Nanobody design against a Nocardia ROK family protein

The target was a ROK family protein from Nocardia, possibly a single domain of it.

Target sequence: MTVLALEIGAAGFAASRVAAGIGTRDIRRIPVPADGVWDACRDLLLDVAGDDEITAVGIACPSPIDRSGGVVAPAGITQWHGGFGIVAAVRRLFPVAIVRMASDGLCLTLAE

Starting nanobody, numbered sequentially along the chain: QVQLVESGGGLVQAGGSLRLSCAASGFSISHALAWWYRQAPGKEREWVAAIKIRAGFTWYADSVKGRFTISRDNAKNTVYLQMNSLKPEDTAVYYCNVLDHPIGGPSSEYWGQGTQVTVSA

Predicted complex (target, then binder):
């Protein structure tokens, strides 16, 4: 059972596995691409998940529009200025995982 | 040319079984994620089952858990949905959705055109 952490920011995306008692491991980072922003973020999450069964995903984003609806519009990601349903998109990849939006910067920082 | 073709739908009495197939061509499913969705008339599309093909992990919506089984045969490049103990509320068009994610490469997403399943009381 594995937990993923995703941090969304102006410099790009960071994702990692989080294991109980071990903390964050194998952090991978990508810049925000010119287009296909979700496609790149999706591929990052899939690469970090590998063959593990993902039971939870924590998402940190500095500028969420609606935390209960899981919609974000972070500064620096122009394609998402109209709002992007990040929680729904992540739940599609990991259908039974608990997906939660955390406070800004919390997911990867807590795993340190 | 990439295609996903669903088959195996039809008319069946309640309590019966059907096996749906989703045959892929133009790419290998071995590194893919695959989903079955269904859409009944006048309702929104809903997720039914998912499989992470390489690892073999499977997941199910609560409404089908214990009755449906998603599986794959990599040699036939095909994803299956075995549907047992069918109920009239399972009546829908069933869609196969596959996300091909080769390691280190970009993903590609494909949808089938759907296969009708009708369960009579």
């Amino acid at each position: 059972m594995t937990v993923l952490a995703l941090e969304i920011g102006a410099a790009g995306f960071a994702a990692s596995r989080v294991a109980a008692g071990i903390g964050t491991r194998d952090i991978r980072r990508i810049p925000v691409p010119a287009d296909g922003v979700w496609d790149a973020c999706r591929d990052l999450l899939l690469d970090v998940a590998g063959d593990d069964e993902i039971t939870a995903v924590g998402i940190a984003c500095p500028s969420p529009i609606d935390r209960s609806g899981g919609v974000v519009a972070p500064a620096g990601i122009t394609q998402w200025h109209g709002g992007f349903g990040i929680v729904a998109a992540v739940r599609r990849l990991f259908p039974v995982a608990i997906v939660r939006m955390a406070s800004d910067g919390l997911c990867l920082t807590l795993a340190e | 040319q990439v295609q996903l073709v669903e088959s195996g739908g039809g008319l069946v009495q309640a309590g019966g079984s059907l096996r749906l197939s989703c045959a892929a061509s133009g790419f290998s499913i071995s590194h893919a994620l695959a989903w079955w969705y269904r859409q009944a008339p006048g309702k929104e599309r809903e997720w039914v089952a998912a499989i992470k093909i390489r690892a073999g992990f499977t997941w199910y919506a609560d409404s089908v858990k214990g009755r449906f089984t998603i599986s794959r045969d990599n040699a036939k490049n095909t994803v299956y949905l075995q549907m047992n103990s069918l109920k009239p509320e399972d009546t829908a068009v069933y869609y196969c959705n596959v996300l091909d994610h080769p390691i280190g490469g970009p993903s590609s997403e494909y949808w089938g055109q759907g296969t009708q399943v009708t369960v009579s009381a």

All structures and binding outcomes here were predicted by computation, and none was measured in an assay.

1. N97H+G104L gave a large predicted loss against the starting nanobody, which remained the working design. In CDR3, Asn97 had hydrogen-bonded to the target's Arg92, while Gly104 only grazed the target's Asp47. The candidate could not be placed reliably on the target. Both substitutions added bulk, which may have crowded the arginine or restricted the loop, but their effects could not be separated.

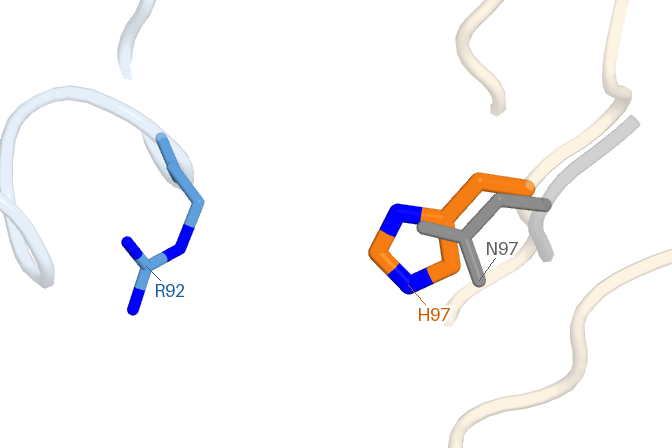
N97H beside the target's Arg92, with the old side chain in gray, the new one in orange and target residues in blue. In every panel, a dashed line is a polar contact in that particular model; the text goes by what most predictions agree on, which may be fewer bonds.

2. F57Y+L99I produced a predicted loss and was dropped. Phe57 in CDR2 had rested against the target's Asp52 and Glu53, whereas tyrosine only brushed its Asp51. In CDR3, Leu99 had lain against the target's Arg42, but isoleucine, which branches closer to the backbone, made only glancing contacts. The binder's Trp59 also left the target's Pro95. New contacts from the binder's Trp47, Lys52 and Trp59 apparently did not make up for the looser fit.

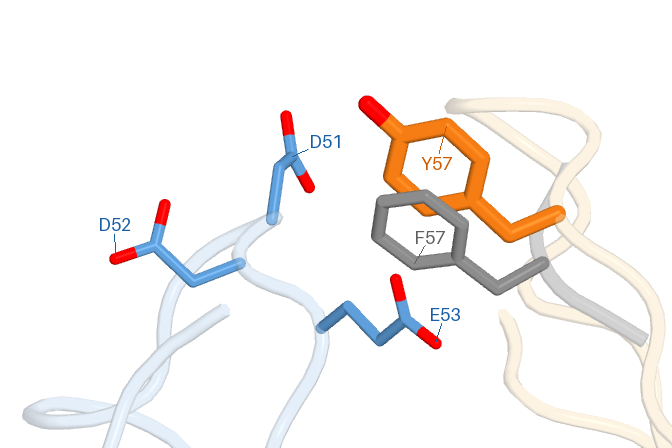
F57Y with the target's Asp51, Asp52 and Glu53.

3. G105K+P106Y+S107R, all in CDR3, came out as a predicted loss. Ser107 had hydrogen-bonded to the target's Asp43 through both side chain and backbone. Arg107 kept the backbone bond, added one to the target's Arg42 and leaned on its Asp43 and Leu46, but lacked the side-chain bond. Tyr106 reached the target's Asp39 and Ala40, while Lys105 found no lasting partner. Although CDR2 gained some contacts, Leu33 and Trp35 in CDR1 lost their packing against the target's Leu46 and Arg92, suggesting that the bulkier loop shifted the binder.

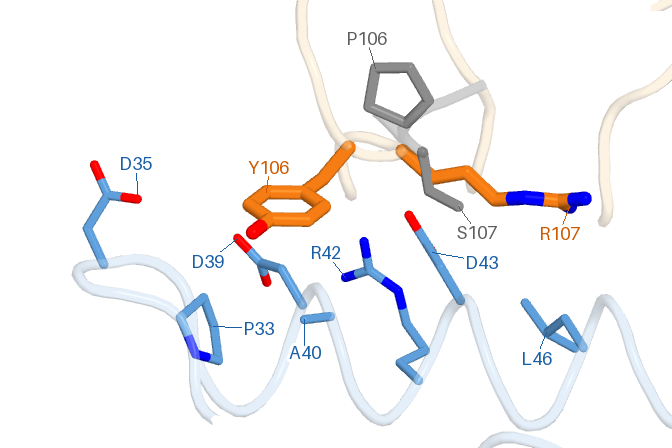
S107R and P106Y near the target's Asp39, Ala40, Arg42, Asp43 and Leu46.

4. K52N+F57M in CDR2 also led to a predicted loss. Lys52 had donated a hydrogen bond to the backbone of the target's Gly50, and the shorter, neutral asparagine held no consistent contact. Met57 stayed against the target's Glu53 but left its Asp52. Lysine's reach and positive charge probably suited this acidic loop, although K52N was not tested alone.

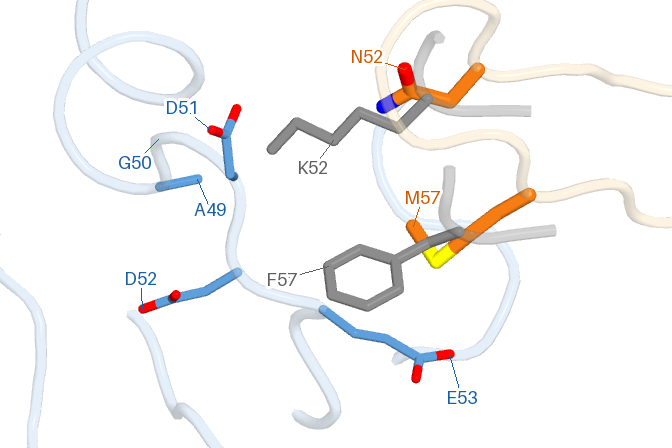
F57M and K52N along the target loop from Ala49 to Glu53.

5. With F57I+W59Y+L99F, the predicted loss was large. Three packing residues changed together: Phe57 against the target's Asp52 and Glu53, Trp59 against its Pro95 and Val96, and Leu99 against its Arg42. No dependable binding geometry emerged. Tyrosine offers less nonpolar surface than tryptophan and phenylalanine needs more room than leucine, so a poorer fit at several sites was plausible.

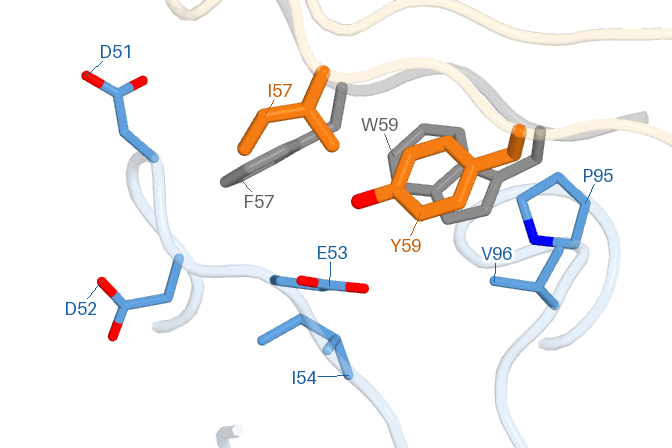
W59Y and F57I with the target's Asp52, Glu53, Pro95 and Val96.

6. L33A+F57N+E109D brought a large predicted loss. Leu33 had made a hydrophobic contact with the target's Leu46, Phe57 had covered part of the acidic loop, and Glu109 in CDR3 had formed a salt bridge with the target's Arg92. The modelled complex was too uncertain to show new contacts. All three replacements were smaller, and aspartate, despite keeping the charge, may have fallen short of the arginine.

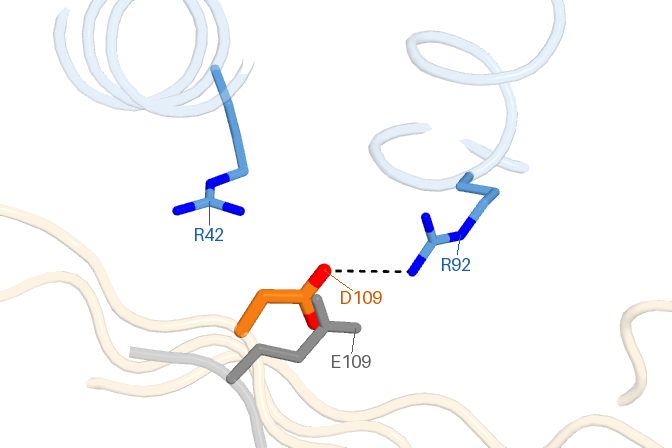
E109D near the target's Arg42 and Arg92.

7. For L99R+G105D, the result was a large predicted loss. Leu99 had sat against the target's Arg42 and Gly105 at the edge of its Asp43, so each substitution put a charge near a target residue of the same sign. Repulsion was a reasonable explanation, though the candidate's placement was too uncertain to confirm it.

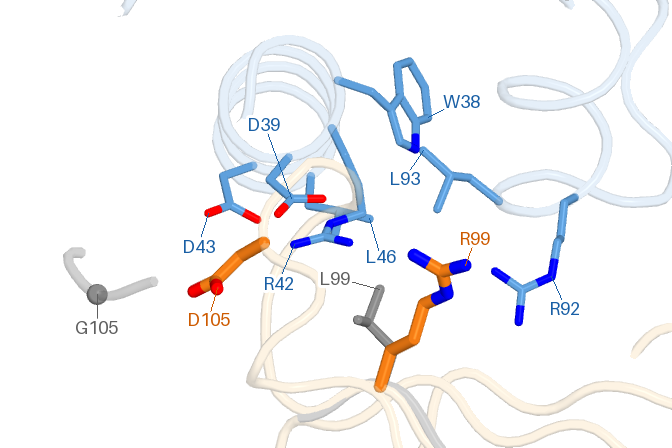
L99R and G105D laid onto the earlier design's pose, near the target's Arg42, Asp43, Leu46 and Arg92.

8. K52D+L99I+E109D resulted in a large predicted loss, with no trustworthy model of the complex. Aspartate at binder position 52 could not replace lysine as a donor to the target's Gly50 backbone, and it brought negative charge toward an acidic loop. The other substitutions altered the packing against the target's Arg42 and shortened the partner of its Arg92, so any of the three could have contributed.

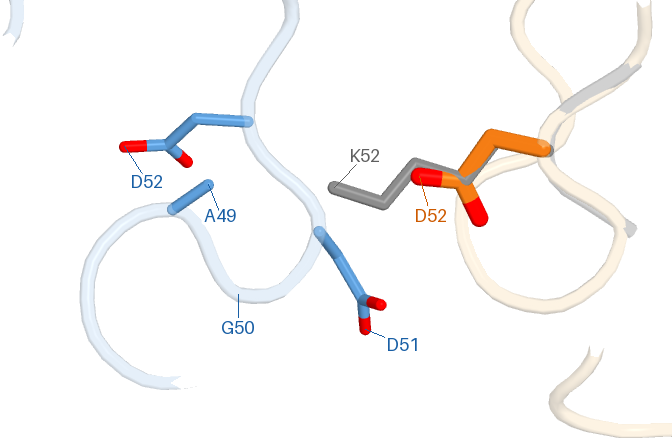
K52D laid onto the earlier design's pose, beside the target's Ala49, Gly50, Asp51 and Asp52.

9. A55P+G105Q gave a predicted gain and became the working design. Pro55 in CDR2 lay against the target's Asp51, as alanine had, and Gln105 touched the target's Asp43 as lightly as glycine had. The new contacts appeared elsewhere in CDR3: the Gly104 backbone hydrogen-bonded to the target's Asp47, and Ser107 to its Arg42. The gain may have come from a better-seated loop, but neither substitution was isolated.

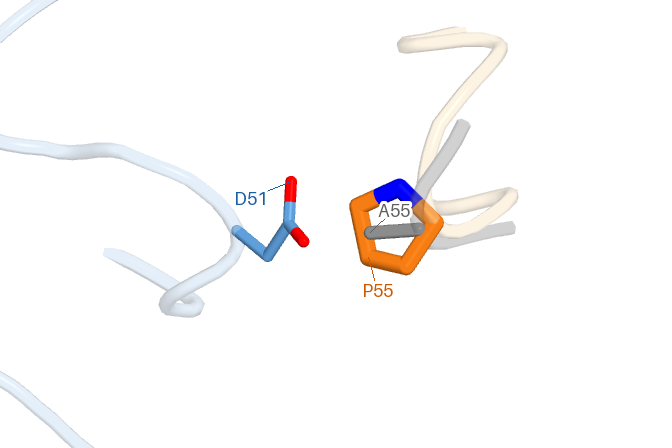
A55P next to the target's Asp51.

10. A50E+F57L, made on this Pro55 background, showed a large predicted loss and was set aside. In CDR2, Ala50 had just reached the target's Pro95, and Phe57 had rested on its Asp52 and Glu53. The candidate had no reliable placement, so the contacts did not explain the result.

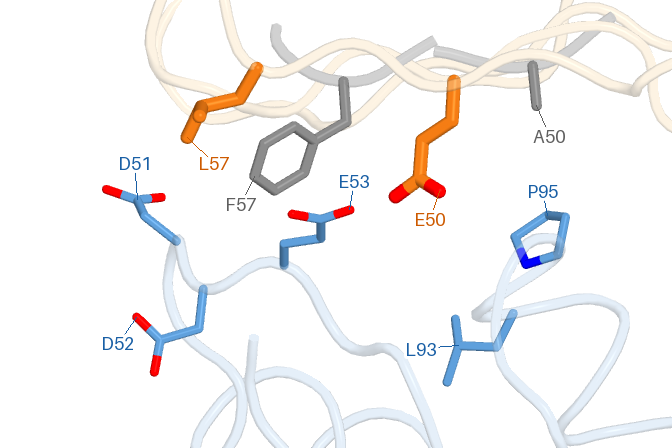
F57L and A50E with the target's Asp52, Glu53, Leu93 and Pro95.

11. R54H+P55N+F57N, all in CDR2, caused a large predicted loss. Arg54 had lain along the target's Asp51 and formed a salt bridge with it. Histidine, shorter and mostly uncharged, kept no stable contact. Asn55 only skimmed that aspartate, and Asn57 gave up phenylalanine's packing without finding a partner. Together, the substitutions appeared to release much of the hold on the acidic loop.

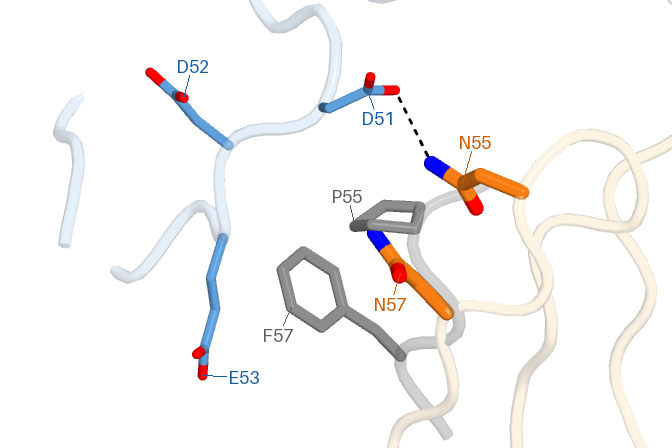
F57N and P55N beside the target's Asp51, Asp52 and Glu53.

12. A large predicted loss followed W59I+N97Y+I103K. Trp59 had covered the target's Pro95 and Val96, Asn97 had bonded to its Arg92, and Ile103 in CDR3 had lightly touched its Asp47. The new arrangement could not be modelled with confidence. As in candidates 5 and 1, a smaller residue at 59 or a ring at 97 accompanied a loss, suggesting that both sites were sensitive to size.

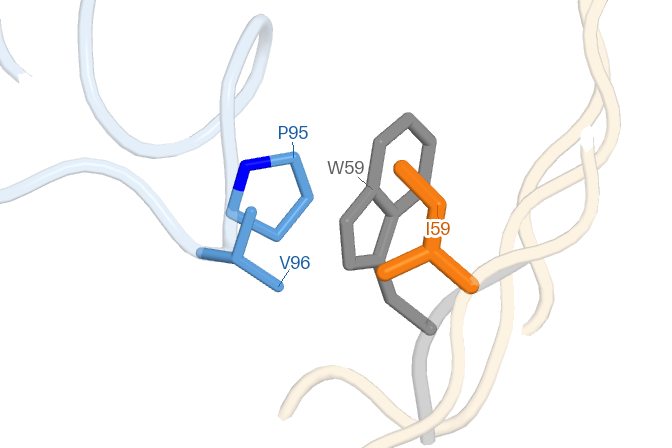
W59I with the target's Pro95 and Val96.

13. R54T+Q105P registered a large predicted loss. Thr54 made only faint contact with the target's Asp51, giving up arginine's salt bridge and packing. Pro105 grazed the target's Asp43 as glutamine had, but neighboring Gly104 lost its backbone hydrogen bond to the target's Asp47. Proline may have constrained CDR3 unfavorably while the missing positive charge weakened the CDR2 contact.

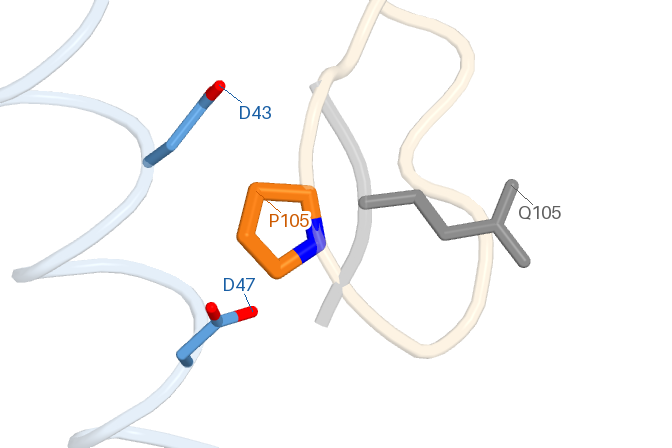
Q105P near the target's Asp43 and Asp47.

14. A50E+P55A+F57L yielded a predicted gain and became the working design, with Gln105 retained. Glu50 pressed against the target's Pro95, which alanine had hardly reached, presumably using the nonpolar part of its longer side chain. Leu57 kept contact with the target's Glu53 but not its Asp52, and the binder's Trp59 now also lay against that glutamate. Ala55 stayed on the target's Asp51. This candidate differed from candidate 10 only at position 55, so the Glu50 and Leu57 pair was favored with alanine there but not with proline. The more flexible backbone may have let CDR2 accommodate them.

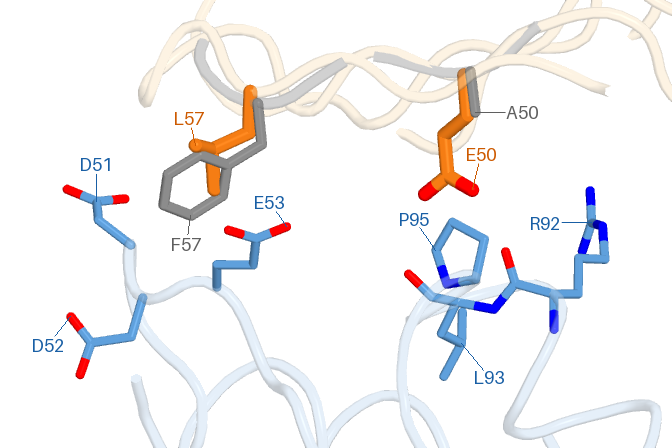
F57L and A50E with the target's Asp52, Glu53, Arg92 and Pro95.

15. A55V+S107L ended in a large predicted loss, and the binder's position on the target became uncertain. Ala55 had fitted against the target's Asp51, and Ser107 had hydrogen-bonded to its Arg42 and Asp43. Leucine has no hydroxyl to serve these charged residues, and branched valine may have strained the CDR2 turn.

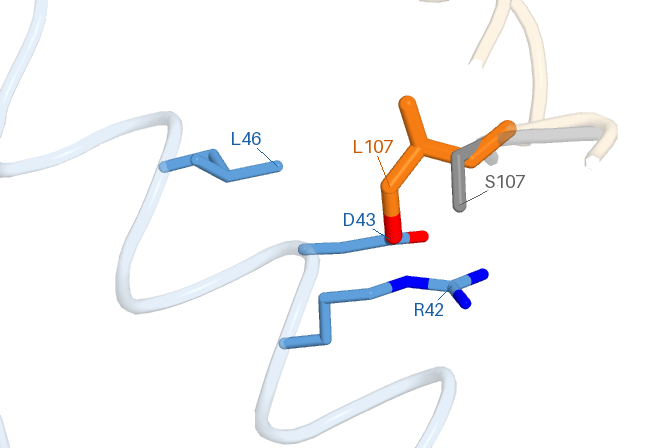
S107L beside the target's Arg42, Asp43 and Leu46.

16. A55K+L57D+G104H returned a large predicted loss. Lys55 still lay against the target's Asp51 but formed no salt bridge. Asp57 lost leucine's contact with the target's Glu53, plausibly through charge repulsion, and only brushed its Asp51. His104 skimmed the target's Arg28 and Asp47 without glycine's backbone hydrogen bond to the latter. The binder's Leu33 also lost contact with the target's Leu93.

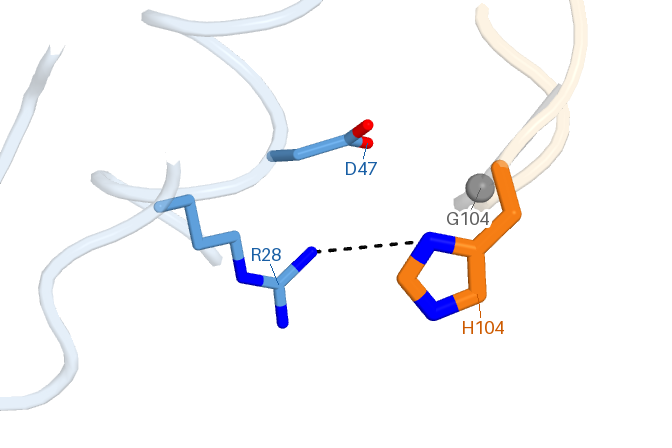
G104H near the target's Arg28 and Asp47.

Candidate 14 was the best design overall. It carried A50E+F57L+G105Q relative to the starting nanobody and showed a large predicted gain over it, with a confidently modelled interface.

Final sequence: QVQLVESGGGLVQAGGSLRLSCAASGFSISHALAWWYRQAPGKEREWVAEIKIRAGLTWYADSVKGRFTISRDNAKNTVYLQMNSLKPEDTAVYYCNVLDHPIGQPSSEYWGQGTQVTVSA

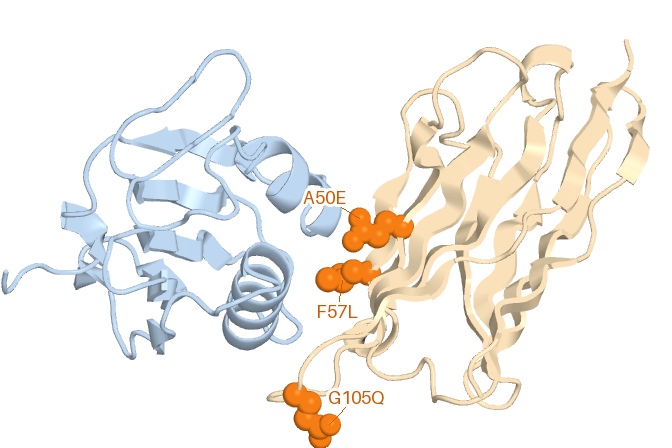
The whole final complex, with the target in pale blue, the binder in pale orange and the side chains that differ from the start as orange spheres.

The predictions favored a binder that met three parts of this target, although substitutions always came in groups and individual preferences remained inferences. Around the target's Arg92 and Pro95, they favored hydrogen bonds from Trp35, framework Tyr37 and compact Asn97, with Glu109 long enough to form salt bridges to the target's Arg92 and Arg42. Framework Trp47, Glu50 and Trp59 covered the target's Pro95, and the broad Trp59 ring also reached its Val96 and Glu53.

Along the target helix from Arg42 to Asp47, the favored binder combined nonpolar Leu33 and Leu99 with hydrogen bonds from His101, small polar Ser107 and the Gly104 backbone. Neutral Gln105 was present in both gains. At the target's acidic loop from Gly50 to Glu53, the predictions favored long, positive Lys52 and Arg54, small Ala55, and leucine or phenylalanine at 57.

They weighed against shortening binder residues 52, 54, 59 or 109, adding bulk at 97, 104 or 107, replacing Leu99, putting a polar residue at 57, and placing like charges opposite the target's. They also disfavored Pro55 together with Glu50 and Leu57, even though each appeared in an improved design.